The binder covers a patch of large ribosomal subunit protein bL17 where a helix, with exposed leucines and a histidine at its end, lies beside a strand bearing charged side chains. The binder is a 125-residue nanobody, and residues are numbered sequentially along each chain, not by an antibody scheme. None of these designs was made or assayed; all structures and outcomes are computed.

Target sequence: MIKSHHRKKLSRTSSHRRALLKNLAESLFLHEKIETTLSKAKELVSYSDRIITAARPNDVNARRAVSRHIQNEQIRKKIFDVLVPRYQERKGGYTKVYKTGFRRGDQAETALVKLVS

Starting nanobody: EVQLVESGGGVVQPGGSLRLSCAASGFTISSNNMYWYRQAAGIERELIAAIFNIGATLYVDSVKGRFTISRDNSENTMYLQMNSLRAEDTGLYYCARVGPSSVINPETGAGADSWGQGTLVTVSS

Structure prediction before any mutation:
């Protein structure tokens, strides 16, 4: 297989964006509430809900799937030991977004992201 | 009164190492989430690493494998061991405290309860 320019043409912005979302999700799972821009909050909600959904079966496949996103063992332990049991009766919608205004009048709109308790 | 005092910054060649310290008073570091941020000239402050009250650690991708965050609860001090330093690591390094009920923007540190004064790290030949 040709070592491809196509991999290099995959956007560095996309790779950096994925790394950013991973860090935000880790912070969200640990803090359970964080503030960010509204744009990032919408992406974070989608990403975090996907991780919790993948974790719900709490089997070997679920643990493998979550480990692709969350490498830190202590955070994975929280997801499976605390968050999955918390959401046994809920299918989707594990996060909520609340608009919090603008921090400085010319900056992007901010939002609070919370895990559903 | 809550205080955070950073130390350990300096000038180092590429490939070198430094250990930063963040000495805390007025609160217990193990009961808080503790963060390191970096601000380079002309760039917004950016997250580097965190150690959470439960002991979990978080690193941004650019420093994984090179930097290690730790704490010594008996000294009430957090550390950042920086190895394999690069020119892009140059900047003013701040520690920050976030209480367990506080809301923070983890990327910028907005909403942090306390900040240190910063310690300067310069990586140049």
């Amino acid at each position: 297989m040709i070592k491809s320019h196509h991999r290099k043409k995959l956007s560095r912005t996309s790779s950096h964006r994925r790394a950013l979302l991973k860090n935000l999700a880790e912070s969200l799972f640990l803090h359970e509430k964080i503030e960010t821009t509204l744009s990032k909050a919408k992406e974070l909600v989608s990403y975090s809900d996907r991780i919790i959904t993948a974790a719900r079966p709490n089997d070997v496949n679920a643990r493998r799937a979550v480990s692709r996103h969350i490498q830190n063992e202590q955070i994975r332990k929280k997801i499976f030991d605390v968050l999955v049991p918390r959401y046994q009766e809920r299918k989707g919608g594990y996060t909520k977004v609340y608009k919090t205004g603008f921090r400085r009048g010319d900056q992007a709109e901010t939002a609070l992201v919370k895990l559903v308790s | 009164e809550v205080q955070l005092v950073e130390s350990g910054g300096g000038v180092v060649q590429p490939g070198g190492s430094l250990r930063l310290s963040c000495a805390a008073s007025g609160f217990t570091i193990s009961s808080n989430n503790m963060y390191w941020y970096r601000q380079a000239a002309g760039i917004e402050r950016e997250l580097i690493a965190a150690i959470f009250n439960i002991g979990a650690t978080l690193y941004v991708d650019s420093v994984k494998g090179r930097f290690t965050i730790s704490r010594d609860n008996s000294e009430n001090t957090m550390y950042l061991q920086m190895n394999s330093l690069r020119a892009e690591d140059t900047g003013l390094y701040y520690c920050a405290r976030v209480g367990p009920s506080s809301v923070i923007n983890p990327e910028t540190g907005a909403g942090a309860d306390s900040w240190g004064q910063g310690t300067l790290v310069t990586v140049s030949s």

Each variant is built on, and compared with, the current lead, initially the starting nanobody.

Is F52S likely to strengthen binding?

Prediction: No, it probably weakens it greatly. Phe52 in CDR2 rests against the target's Leu30 and His31. With serine, no reliable bound arrangement emerges, plausibly because a small polar group cannot cover those residues as the ring does.

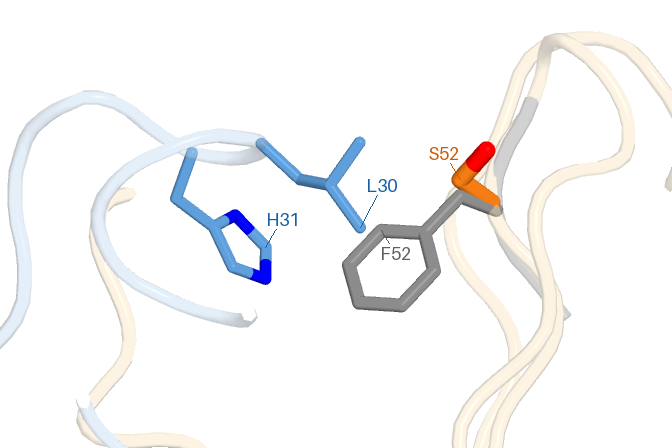
F52S is overlaid on the lead's pose near target Leu30 and His31, with the old side chain gray, the new one orange and target residues blue. Dashes in these pictures mark polar contacts in a single prediction; a bond that most other predictions lack is treated as absent in the text.

Does E107W affect how the nanobody binds the target?

Prediction: It seems to, with binding much weaker. Glu107 in CDR3 lies against target Leu20 and Leu24, hydrogen-bonds to Thr36 and forms a salt bridge with Lys40. Tryptophan adds bulk and removes the charge, and either could explain the loss.

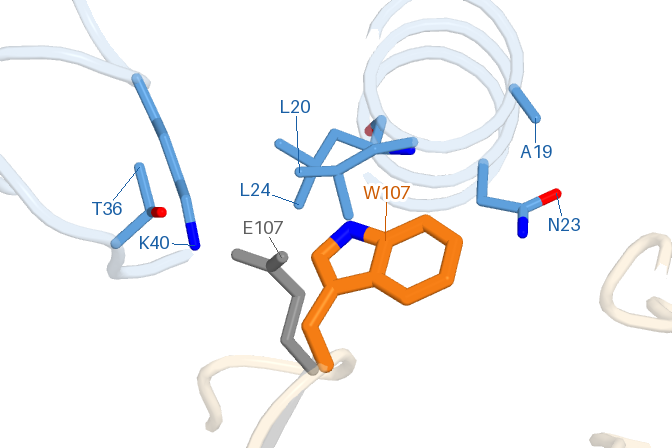
E107W is overlaid on the lead's pose near target Leu20, Leu24, Thr36 and Lys40.

Does N105H make this binder stickier?

Prediction: No, less sticky. Asn105 in CDR3 sits against Glu35 on the target's strand. The larger histidine may fit poorly there, though the variant's placement is too uncertain to tell.

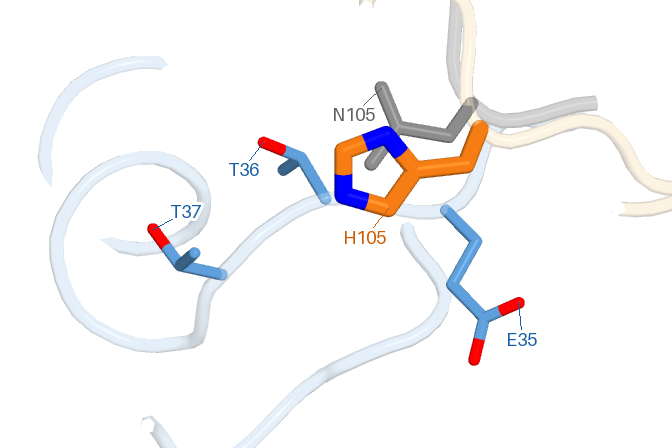
N105H is shown with target Glu35, Thr36 and Thr37.

Is A56K likely to tighten binding?

Prediction: No, it probably loosens it sharply. Ala56 in CDR2 nestles against target Leu30 and Gln74, and its backbone hydrogen-bonds to Gln74. Such a close approach may leave no room for a long, charged lysine.

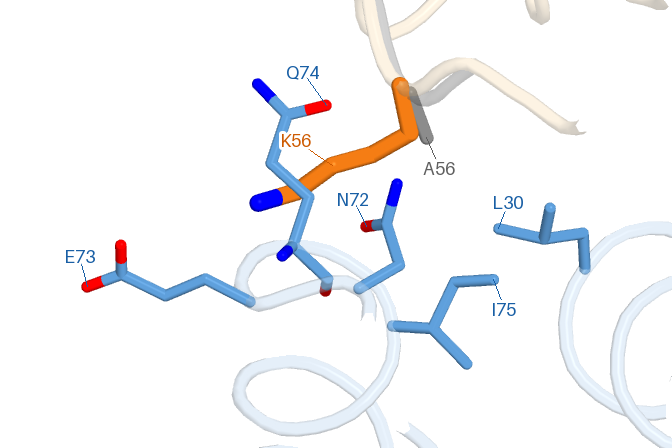
A56K is overlaid on the lead's pose near target Leu30, Asn72 and Gln74.

Do L58A and P106S together affect binding?

Prediction: They seem to, weakening it severely. Leu58 in CDR2 contacts target Asn23, while Pro106 in CDR3 meets target Leu24, Ser27 and Ile34. Both mutations remove nonpolar surface, but this pair alone cannot show which matters more.

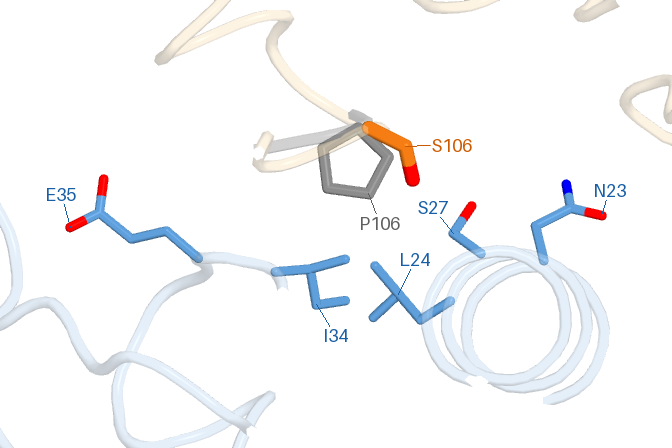
P106S from the double variant is overlaid on the lead's pose near target Leu24, Ser27 and Ile34.

Does P106S alone make the binder stickier?

Prediction: No, far less sticky, even with the binder's Leu58 intact. Proline spans the target's helix and strand, touching Leu24 on one and Ile34 on the other. Serine probably sacrifices both that hydrophobic fit and the stiffness proline gives the loop.

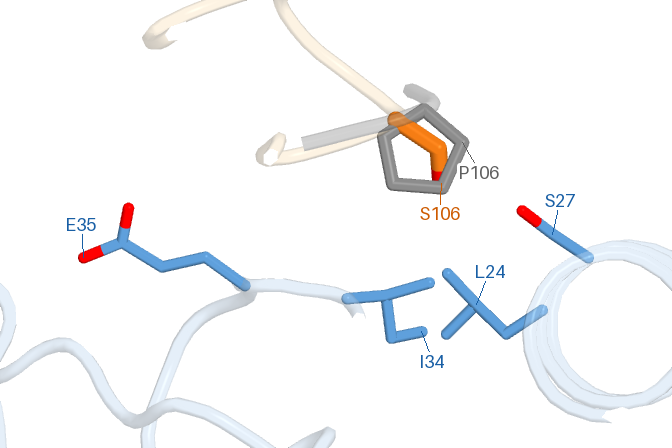
P106S is shown with target Leu24, Ser27, Ile34 and Glu35.

Is V98Y likely to improve binding?

Prediction: No, it probably weakens it. Val98 in CDR3 touches target His31, as do the binder's Asn33, Tyr35, Phe52 and Ile104. A tyrosine ring may overcrowd this cluster.

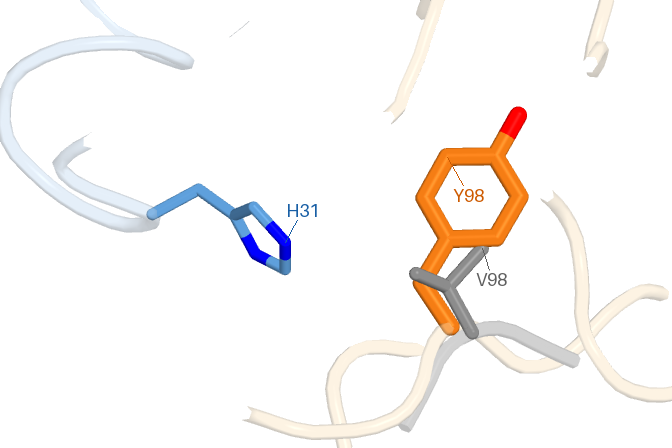
V98Y is shown with target His31.

Does L58M change how well the nanobody binds?

Prediction: It doesn't appear to. Methionine lies against target Asn23 just as leucine does, and their similar size and nonpolar character may make them interchangeable here. The starting nanobody remains the current lead.

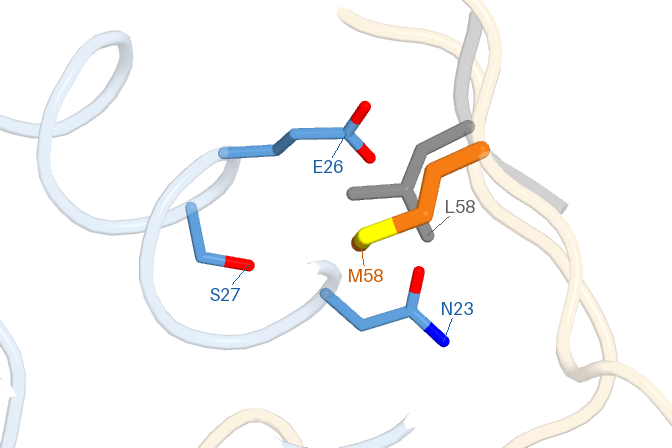
L58M is shown with target Asn23, Glu26 and Ser27.

Does I54D make the nanobody stickier?

Prediction: No, much less sticky. Ile54 in CDR2 makes a hydrophobic contact with target Leu30. Aspartate would have to shed water beside a leucine that offers nothing to its charge, a likely reason that no convincing complex is modelled.

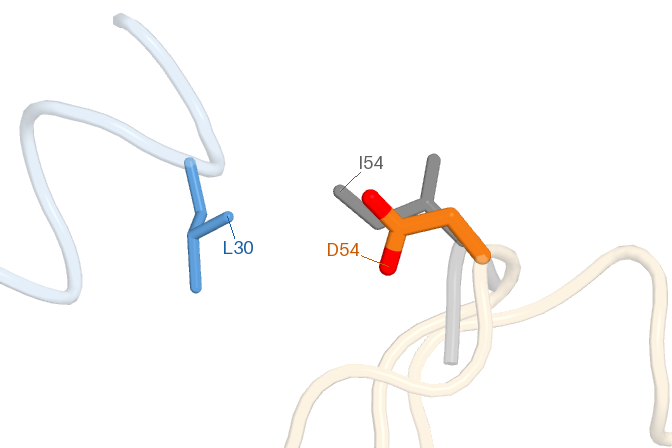
I54D is overlaid on the lead's pose near target Leu30.

Are Y35W and S101V together likely to strengthen binding?

Prediction: No, they probably weaken it greatly. Tyr35 in CDR1 touches and hydrogen-bonds to target His31, and the backbone of Ser101 in CDR3 bonds to target Lys33. Tryptophan lacks tyrosine's hydroxyl and valine may disturb the loop, but their effects cannot be separated.

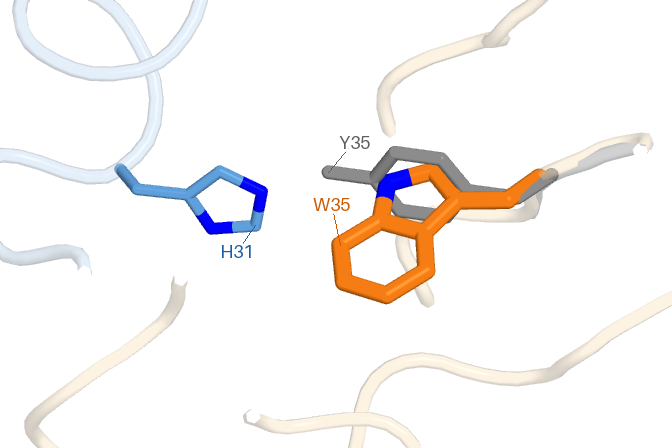
Y35W is overlaid on the lead's pose near target His31.

Does S101I have an effect on binding?

Prediction: It seems to, and binding weakens. Ser101 reaches target Lys33 through its backbone, which isoleucine also has, so the contact alone does not explain this. A bulky, branched side chain may favor a different loop shape.

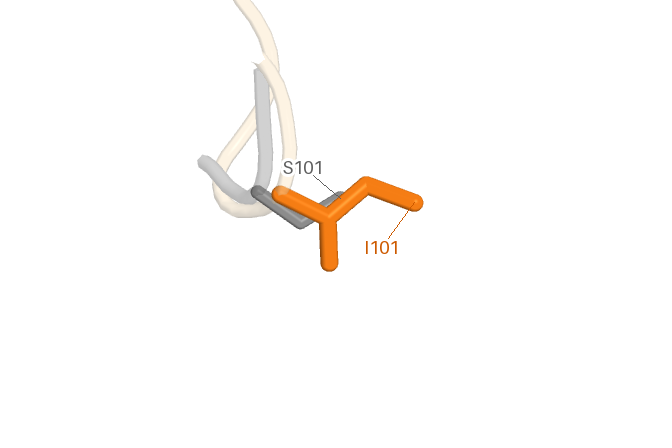
S101I is shown with no target residue near enough to draw.

Does A110R make the binder stickier to the target?

Prediction: Yes, stickier. Ala110 in CDR3 has no consistent target contact, whereas arginine just reaches the target's Glu35, Arg103 and Thr110. Attraction to the glutamate may account for the gain, which comes even though binder Glu107 loses its hydrogen bond to target Thr36. This variant becomes the current lead.

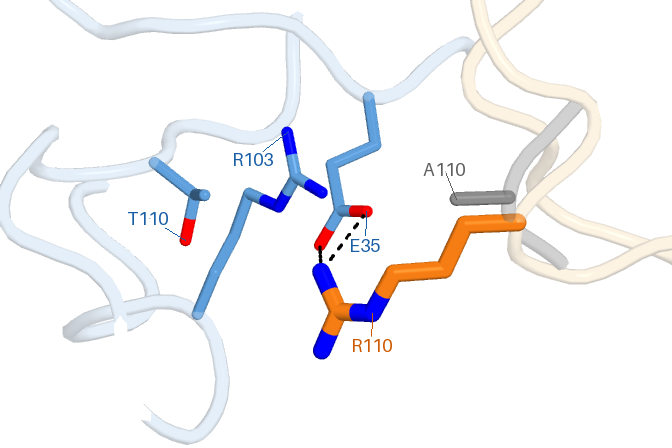
A110R is shown with target Glu35, Arg103 and Thr110.

Are N33Y and L58I together likely to tighten binding?

Prediction: Yes, likely. In CDR1, Tyr33 stays against target His31 but lacks the hydrogen bond that asparagine makes. Leu58 only grazes target Asn23, Glu26 and Ser27 in the lead, while Ile58 settles against Glu26, Ser27 and Leu30. Closer packing on the helix may help, though neither mutation can be credited alone. Both are carried forward.

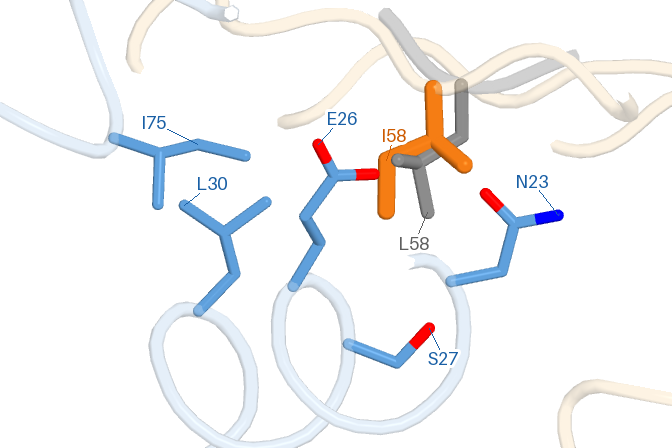
L58I is shown with target Asn23, Glu26, Ser27 and Leu30.

Does Y33T affect the nanobody's hold on the target?

Prediction: It seems to, and binding improves. Threonine keeps the contact with target His31, while binder Tyr35 stops packing against that histidine but still hydrogen-bonds to it. The contacts offer no clear explanation, although a smaller residue might ease crowding. Thr33 joins the current lead.

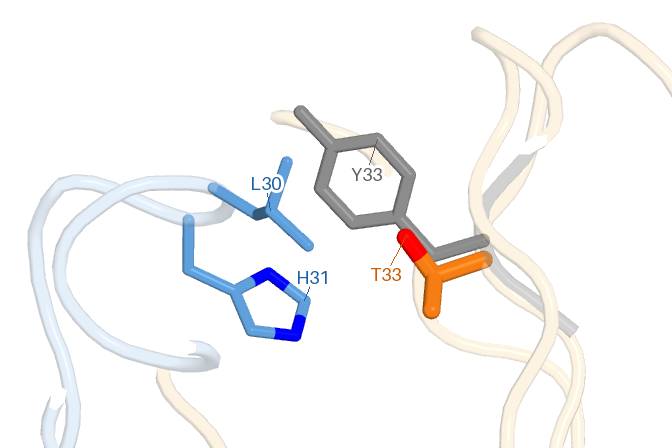
Y33T is shown with target Leu30 and His31.

Does I104R make this nanobody stickier?

Prediction: No, far less sticky. Ile104 in CDR3 leans on target His31 and makes a backbone-to-backbone hydrogen bond with target Glu35. A long, charged arginine probably fits badly beside the histidine and may pull that backbone pairing apart.

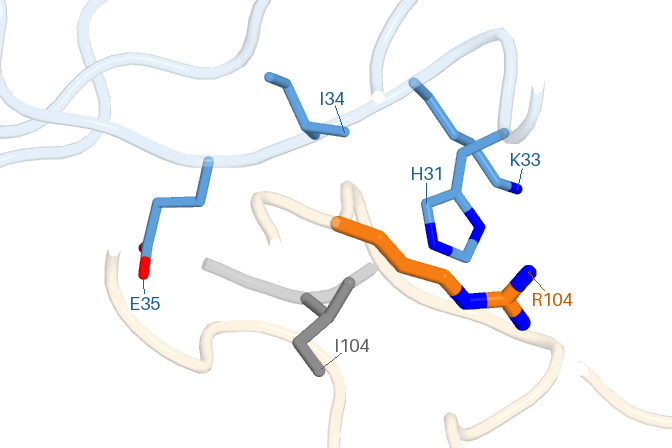
I104R is overlaid on the lead's pose near target His31, Lys33, Ile34 and Glu35.

Are F52I and I104R together likely to improve binding?

Prediction: No, they probably weaken it severely. The pair replaces the ring covering target Leu30 and His31, along with the isoleucine beside His31. Since I104R alone causes a large predicted loss, this says little about isoleucine at position 52.

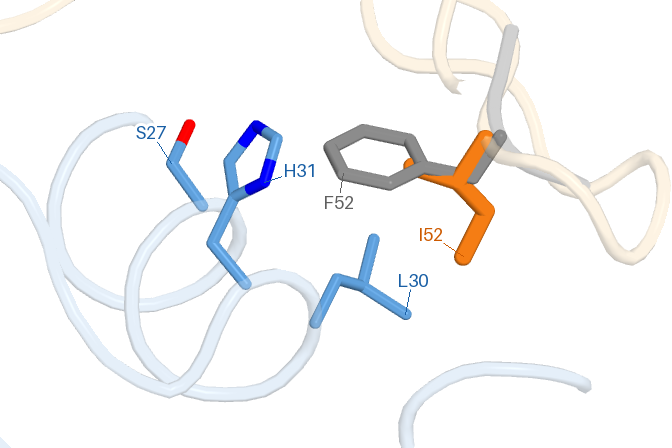
F52I is overlaid on the lead's pose near target Ser27, Leu30 and His31.

Do G55N and E107Y together alter binding?

Prediction: They seem to, leaving it much weaker. Gly55 in CDR2 lightly brushes target Gln74, and Glu107 pairs with target Lys40. Tyrosine, like tryptophan earlier, cannot make that salt bridge, which suggests a shared cause, though replacing the flexible glycine may also contribute.

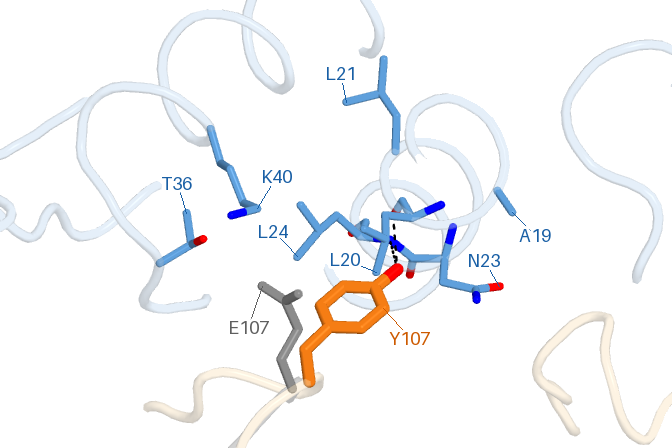
E107Y is shown with target Leu20, Leu24, Thr36 and Lys40.

Do I58V and Y59R together make the binder stickier?

Prediction: No, much less sticky. In the current lead, Ile58 contacts target Asn23, Glu26 and Ser27, and valine retains only Glu26. Next door in CDR2, the backbone of Tyr59 hydrogen-bonds to target Asn23, which arginine merely skims. Both positions lose contact with the helix, so either could be responsible.

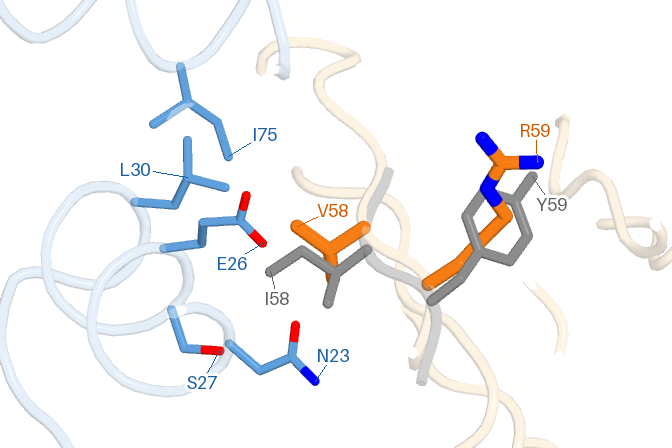
I58V and Y59R are shown with target Asn23, Glu26 and Ser27.

The best design overall carries N33T, L58I and A110R relative to the start, and is predicted to bind far better. In its confidently modelled interface, Arg110 forms a salt bridge with target Glu35.

Final nanobody: EVQLVESGGGVVQPGGSLRLSCAASGFTISSNTMYWYRQAAGIERELIAAIFNIGATIYVDSVKGRFTISRDNSENTMYLQMNSLRAEDTGLYYCARVGPSSVINPETGRGADSWGQGTLVTVSS

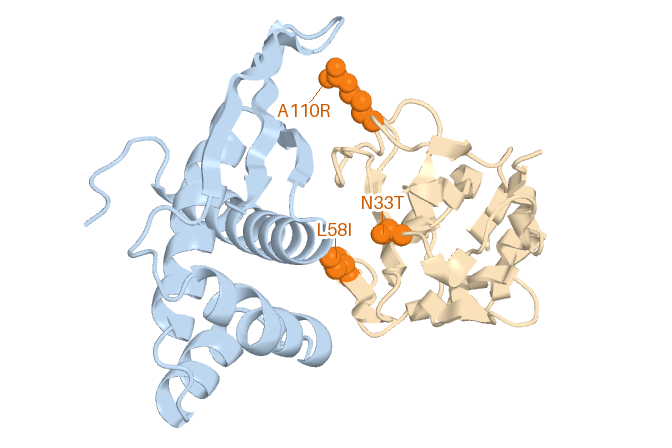
The whole final complex shows the target in pale blue and the binder in pale orange, with the N33T, L58I and A110R side chains as orange spheres.

Against this target, the predictions favor a snug, largely nonpolar cover over Leu30 and His31. The binder supplies it with aromatic Phe52, aliphatic Ile54, Val98 and Ile104, small Ala56 and compact Thr33, plus a hydrogen bond from Tyr35. Along the target's helix, they favor a medium-sized hydrophobic residue at binder position 58 and proline at 106.

The favored charges have partners: binder Glu107 with target Lys40, and binder Arg110 with target Glu35. Backbone hydrogen bonds from binder positions 56, 57, 59 and 104 also appear worth preserving. The predictions argue against charge at binder positions 54, 56 and 104, extra bulk at 98, 101 and 105, a small polar residue at 52 or 106, and an aromatic ring in place of Glu107.